# Shaping a minibinder for a fatty acid-binding protein

A phenylalanine sits on a helix of the target, heart fatty acid-binding protein from Parachela, with a leucine and two lysines close by. A 91-residue helical minibinder is modelled against this mix of oily and positively charged side chains. All structures and binding effects here are computational predictions, with no experiments behind them.

Target sequence: MADITGKYSLESSENFDEYMQSIGVGFLKRKAASALSTAVVDITKTGPDAYVLKTTTTLKTTELPFVLNKEVPETTIDGREVKALFTLDGNILKQKQTGADGFESTIDREFTPTGLIATLYHKNVTAVRKYKKV

Starting binder: QVDIDSLPLVSPEHVKVVAGRLADGSLSDEEYDRVGDELMAASDRQLEQLISMARRYLRELRAAGPSSAVKQAGAQLFLDVAEEILERSRQ

Here is the predicted structure of the unmutated complex.
């Protein structure tokens, strides 16, 4: 069972503007999100299957408490209210977002000894964000 | 004190306020969209005025020193976006 806890700092980002555009993020908000070249993800364990996913950027800090295999409410970066389901498959933390009008997006986070690789999916768009463990 | 609700959100009078809200993350989703739409609709002359004001503000912030780093990030973002739109309109 992989240990997903720790602090991770963003090192690279591919196709993230296209992912954000695909889910409906407006022009200025996409530029604001992209201009924050530094992002820190901090995952802490709060119980046997319970965690908090904290994301810190220069402009904003967000926290999402979750329990594995249990839906939790989440507001997406485009302001959409969704249900998030987190599952752990080996070293991959999978996050499935579902919302109104058939909205679906997934974020798979693969943890390694040195970092994590986040792969974001929406429709036929895939983005990859790589983080180092700090 | 300019009333941001009674004037276009993107105007020379509002550059510092908008840049500041970009810096502190206090814009609502609707305000993000409105600022973006207004910048995209601005004429080249309006963009040049906005760019000039943003550059002046950024110089003031840099003169104030490193304690203004977050505000500098917001002002730089505003400037970069306005310059990008102006460059696209000239192609």

That phenylalanine is the target's F27, and its neighbours are L28, K29 and K31. Every substitution is made in the binder, and each mutant is compared with the parent sequence, the best design up to that point.

## 1. What does D29T+Y32I+L77F+V81W do?

Binder D29 forms a salt bridge with target K29, and Y32 rests on target L28 and K29. On helix 4, L77 touches target K31 and A32, while V81 touches target F27, L28 and K31.

Computed binding goes down sharply, and no reliable pose emerges. Two bulky rings may crowd the target helix, though losing the salt bridge or the tyrosine could also matter.

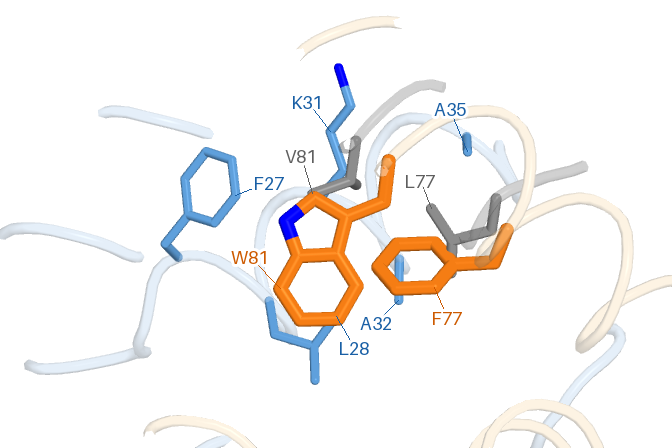
L77F+V81W near target F27, L28, K31, A32 and A35, with old side chains gray, new ones orange and target residues blue. The close-ups each come from a single predicted structure, whose polar contacts are dashed; the text goes by what most predictions agree on, which may be fewer bonds.

## 2. How does L22R+D24S+D33N+E84K fare?

Binder L22 lies against target L28, and E84 pairs with target K31. D24 and D33 only graze target L59 and G26, respectively.

Predicted binding is greatly reduced, leaving the placement uncertain. Plausibly, K84 repels the target lysine and R22 brings charge to an oily contact.

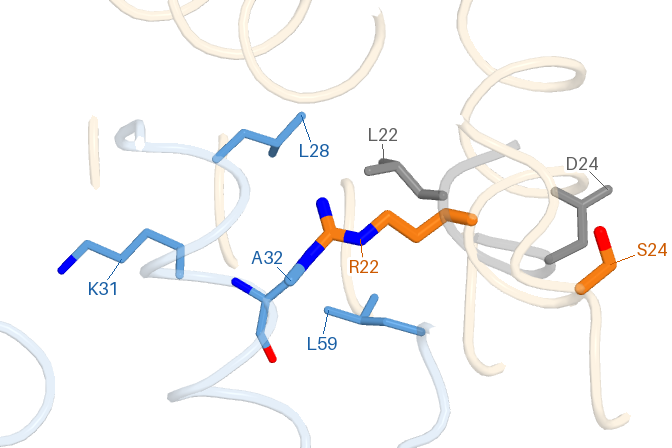
L22R+D24S with target L28, K31, A32 and L59.

## 3. What comes of P8R+D33R?

Binder P8 lies in a loop with no lasting target contact, and D33, on helix 2, just brushes target G26.

Computed binding goes up, and this mutant becomes the parent sequence. Neither arginine holds a steady contact, although binder E84 now also leans on target F27. The contacts offer no clear explanation for the gain.

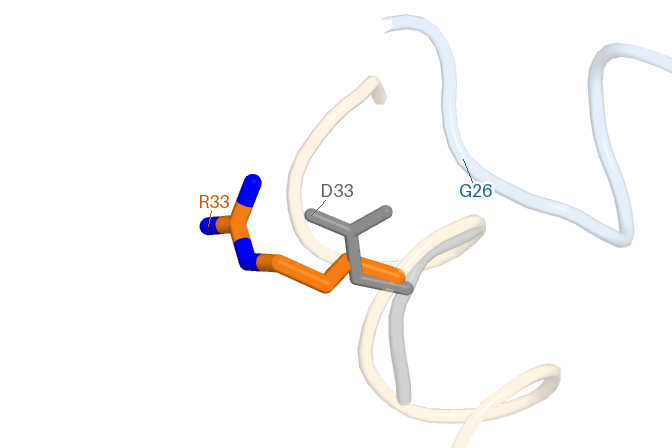
D33R beside target G26.

## 4. What happens with D29N+M40F?

Both positions are on binder helix 2, where D29 pairs with target K29 and M40 touches target F27.

Predicted binding is essentially unchanged, so the parent sequence stays. N29 replaces the salt bridge with a hydrogen bond to the same lysine, and F40 still meets target F27. Each may preserve its predecessor's role, or their effects may cancel.

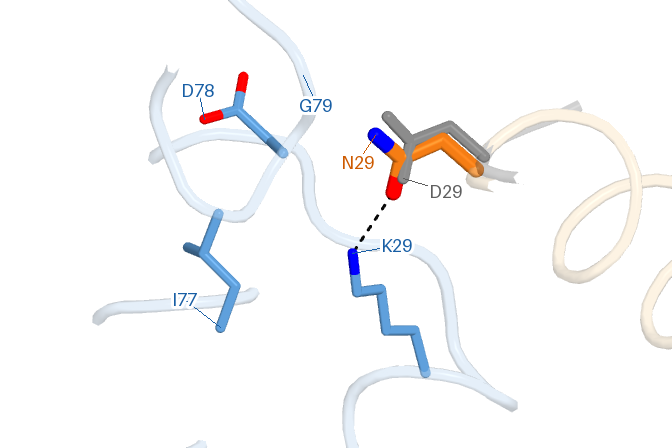
D29N with target K29, I77, D78 and G79.

## 5. Where does L22I+G25A+E84N+I85H lead?

Binder L22 contacts target L28, and the loop residue G25 skims target L59. E84 and I85 both rest on target F27, with E84 also pairing with target K31.

Computed binding goes down steeply, without a dependable pose. Removing the acid and putting a more polar side chain against the target's ring are both possible causes.

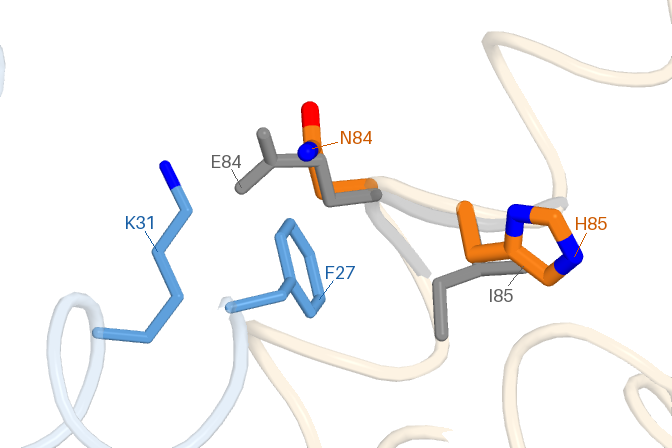
E84N+I85H, laid onto the parent sequence's pose, with target F27 and K31.

## 6. What is the effect of A23M+G36D+M40F+S68A?

Binder A23 and G36 scarcely reach target T58 and L28, respectively. M40 touches target F27, and S68, in a loop, has no steady partner.

Predicted binding is improved, and all four substitutions are carried forward. M23 reaches target A32, and F40 keeps the contact with target F27. D36 nestles against target F27 and L28 and hydrogen-bonds to the backbone of both.

Backbone NH groups at the start of a helix lack partners within it, so an aspartate can cap them. That is an attractive explanation, especially as M40F brought no net gain in mutant 4, but G36D is not tested alone.

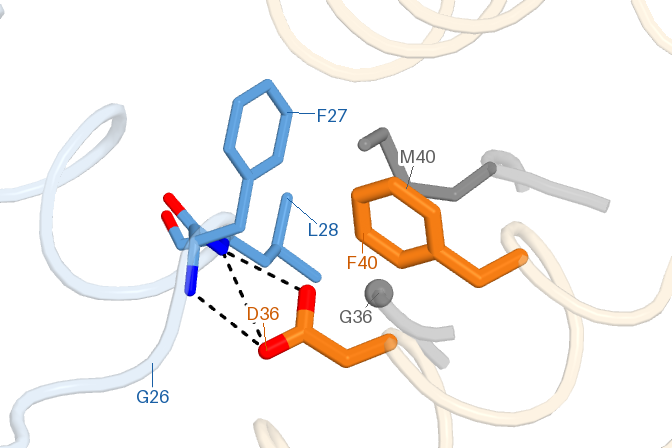
G36D+M40F with target G26, F27 and L28.

## 7. What about F40T+L77W?

Binder F40 sits against target F27, and L77 spans target L28, K31 and A32.

Predicted binding is reduced by a wide margin, and the pose becomes uncertain. Threonine offers the target's ring much less surface, while tryptophan may be too large to lie along the helix. Either could be responsible.

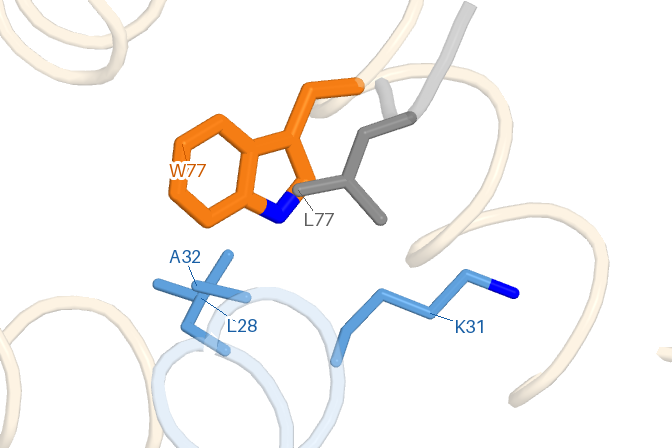
L77W with target L28, K31 and A32.

## 8. How does F40R+E84G compare?

Binder F40 and E84 both touch target F27, and E84 also makes the salt bridge to target K31.

Computed binding goes down. R40 hardly reaches the ring, G84 has no steady contact, and binder D36 loses both backbone hydrogen bonds. Binder M23 gains a contact with target A35, apparently too little to offset the loosening around F27.

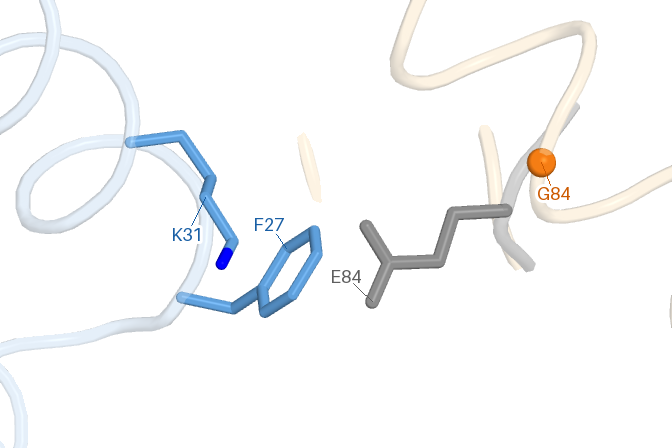
E84G with target F27 and K31.

## 9. And F40Y+E84L?

The same binder pair changes: F40, against target F27, and E84, against target F27 and K31.

Predicted binding is reduced. Y40 and L84 both still touch the ring, and binder D29 gains a contact with target D78, but leucine cannot form the salt bridge. This suggests that the charge at 84 matters, although the tyrosine's hydroxyl may carry its own cost.

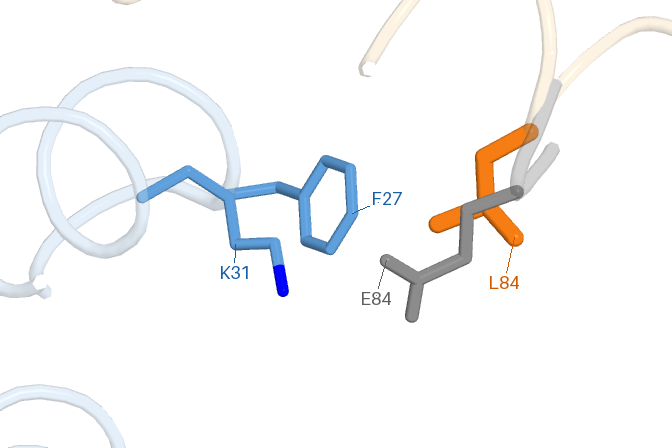
E84L with target F27 and K31.

## 10. What follows from V35A+F40M+V81I+I85Y?

Binder V35 rests on target L28, F40 and I85 on target F27, and V81 on both of those and target K31.

Computed binding goes down a long way. I81 and Y85 keep their partners, but A35 only grazes target L28, M40 loses steady contact, and binder E84 loses its salt bridge. Binder M23 now reaches target A35, and D29 pairs with target K60. Thinner packing from helix 2 and added bulk on helix 4 may together shift the fit.

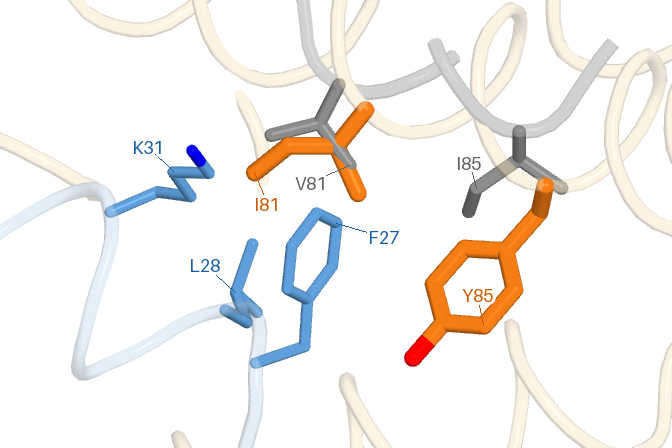
V81I+I85Y with target F27, L28 and K31.

## 11. What does H14Y+D29N+Y57N+G74V bring?

Of these binder residues, only D29 has a steady partner, target K29. H14, Y57 and G74 lie on helices 1, 3 and 4.

Computed binding goes up, making this the new parent sequence. N29 hydrogen-bonds to target K29 and touches target G79, and V74 reaches target L36. Y14 and N57 make no lasting target contact. Binder M23 loses its packing against target A32, as does D36 against target L28.

Valine adds an oily contact and suits a helix better than glycine, so it may drive the gain. D29N brought no net benefit in mutant 4, but no substitution here is isolated.

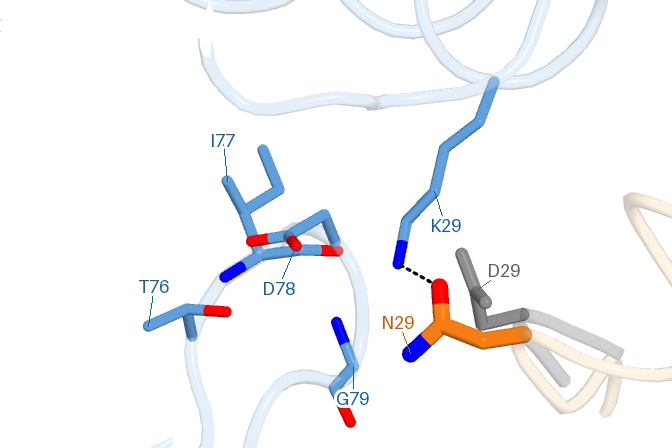
D29N with target K29, T76, I77, D78 and G79.

## 12. What happens with D36I+F40M?

Binder D36 hydrogen-bonds to the backbone of target F27 and L28, and both D36 and F40 lie against target F27.

Predicted binding is strongly reduced, with no trustworthy pose. Isoleucine's side chain cannot accept hydrogen bonds, so it may cover those backbone groups without satisfying them. Methionine served at 40 in the starting binder but lost contact in mutant 10, so it may contribute too.

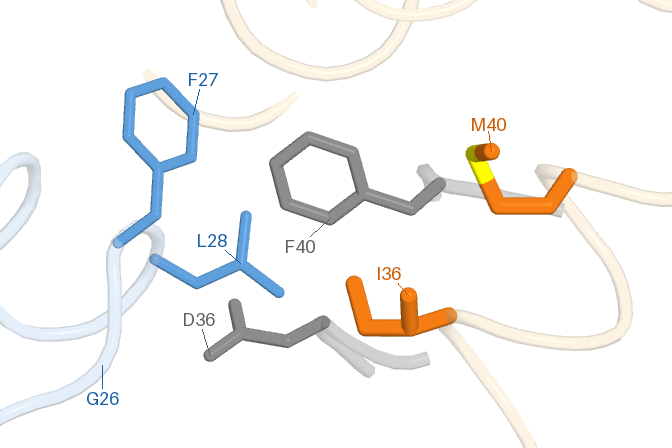
D36I+F40M with target G26, F27 and L28.

## 13. How does L22W+N29R+D36Y+F40W fare?

Binder L22 now touches target L59, and N29 meets target K29 and G79. D36 holds the backbone of target F27 and L28, with F40 beside the ring.

Computed binding goes down drastically, and the binder cannot be placed with confidence. Three larger aromatics could crowd the site, the aspartate is gone, and arginine may repel target K29. These effects cannot be separated.

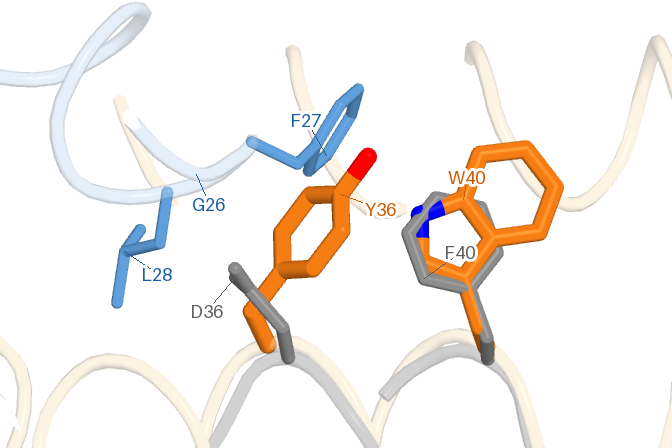
D36Y+F40W, laid onto the parent sequence's pose, with target G26, F27 and L28.

## 14. What comes of V35W+D36L+F40V+I85T?

Binder V35 contacts target L28. D36, F40 and I85 surround target F27, with D36 supplying the backbone hydrogen bonds.

Predicted binding is heavily reduced, and no convincing pose remains. Leucine resembles aspartate in shape but lacks its hydrogen-bonding oxygens. Tryptophan may also overfill position 35, while valine and threonine offer the ring less cover.

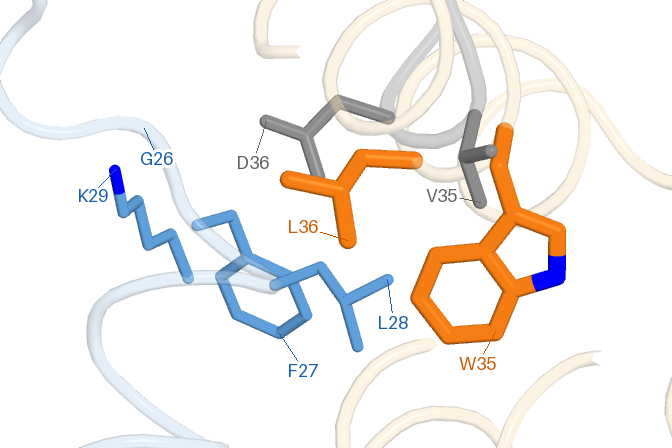
D36L+V35W, laid onto the parent sequence's pose, with target G26, F27, L28 and K29.

## 15. What does V18I+F78W+E84H+R88K do?

Binder F78 rests on target L28, which V18 only brushes. E84 touches target F27 and pairs with target K31, while R88 grazes target F27.

Computed binding goes down. I18, W78 and K88 have no steady contacts, and H84 keeps the ring contact without the salt bridge. Binder V70 newly touches target T58. The lost charge pair and the lost packing at 78 are the likeliest costs.

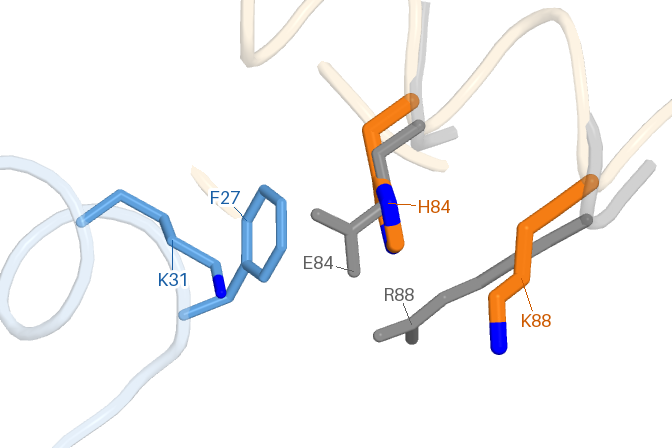
E84H+R88K with target F27 and K31.

## 16. What is the effect of V74I+L77M?

On binder helix 4, V74 meets target L36, and L77 lies along target K31, A32 and A35.

Predicted binding is about unchanged, and the parent sequence is kept. I74 retains its partner, while M77 retains all of leucine's and adds target L28. A flexible methionine seems to fit here, unlike the rigid rings in mutants 1 and 7, though its extra contact yields no net gain.

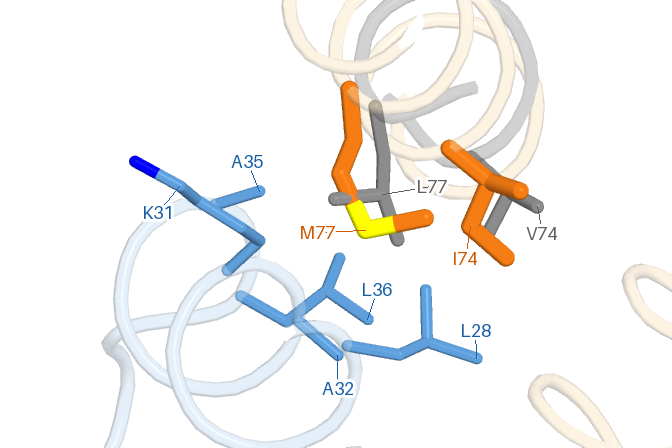
L77M+V74I with target L28, K31, A32, A35 and L36.

## 17. Where does Y32Q+R33N+L77Y+I85M lead?

Binder Y32 covers target L28 and K29, and R33 skims target D78. L77 contacts target K31, A32 and A35, and I85 contacts target F27.

Predicted binding is markedly reduced, with the pose left in doubt. Once again an aromatic at 77 accompanies a large drop, hinting at limited room. Trading the ring at 32 for polar glutamine could also be costly.

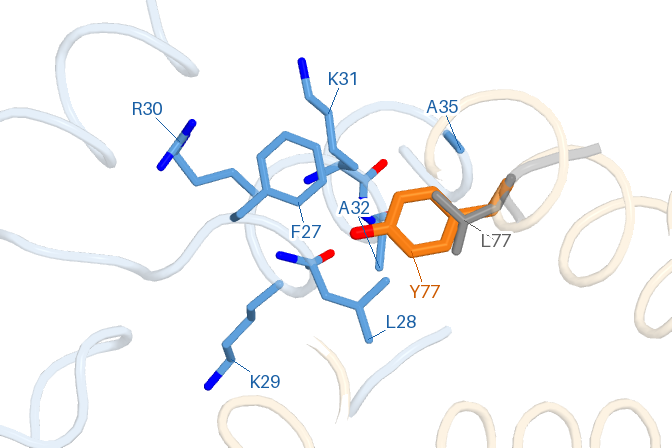
L77Y, laid onto the parent sequence's pose, with target F27 through A32 and A35.

## 18. What about D3P+E13R+S67R+I85V?

Binder I85 touches target F27. The loop residues D3 and S67, like E13 on helix 1, have no lasting target contact.

Predicted binding is effectively unchanged, so these substitutions are not kept. V85 still reaches the ring, and the other three remain without partners. A slightly smaller branched side chain appears sufficient at 85.

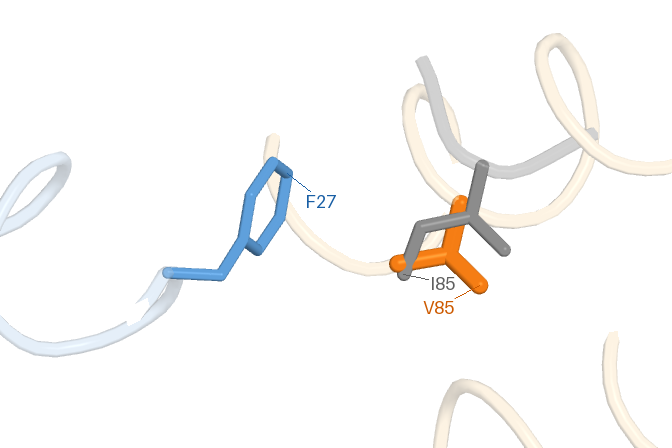
I85V beside target F27.

## Which design comes out best?

Mutant 11 does, combining P8R+D33R, A23M+G36D+M40F+S68A and H14Y+D29N+Y57N+G74V. Its predicted binding is greatly improved over the start, and its interface is modelled with confidence.

Final binder: QVDIDSLRLVSPEYVKVVAGRLMDGSLSNEEYRRVDDELFAASDRQLEQLISMARRNLRELRAAGPSAAVKQAVAQLFLDVAEEILERSRQ

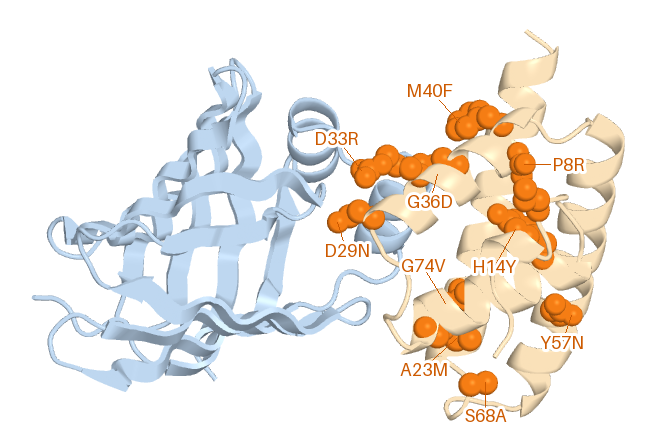
The whole final complex, with the target pale blue, the binder pale orange and side chains that differ from the start as orange spheres.

## What does this target want from a binder?

The predictions favor close, mostly oily packing around target F27 and L28. Binder F40, V81 and I85 meet the ring, with valine also tolerated at 85, while Y32, V35 and F78 cover the leucine. Leucine or methionine at binder 77 follows the target helix, valine or isoleucine at 74 reaches target L36, and binder L22 meets target L59.

They also favor specific polar partners: aspartate at binder 36 for the backbone of target F27 and L28, glutamate at 84 for target K31, and asparagine or aspartate at 29 for target K29.

The models argue against aromatics at binder 77, bulky or oily replacements for D36, losing the acid at 84, and small or charged residues at 40. Since every mutant combines substitutions, these preferences are inferences from recurring patterns.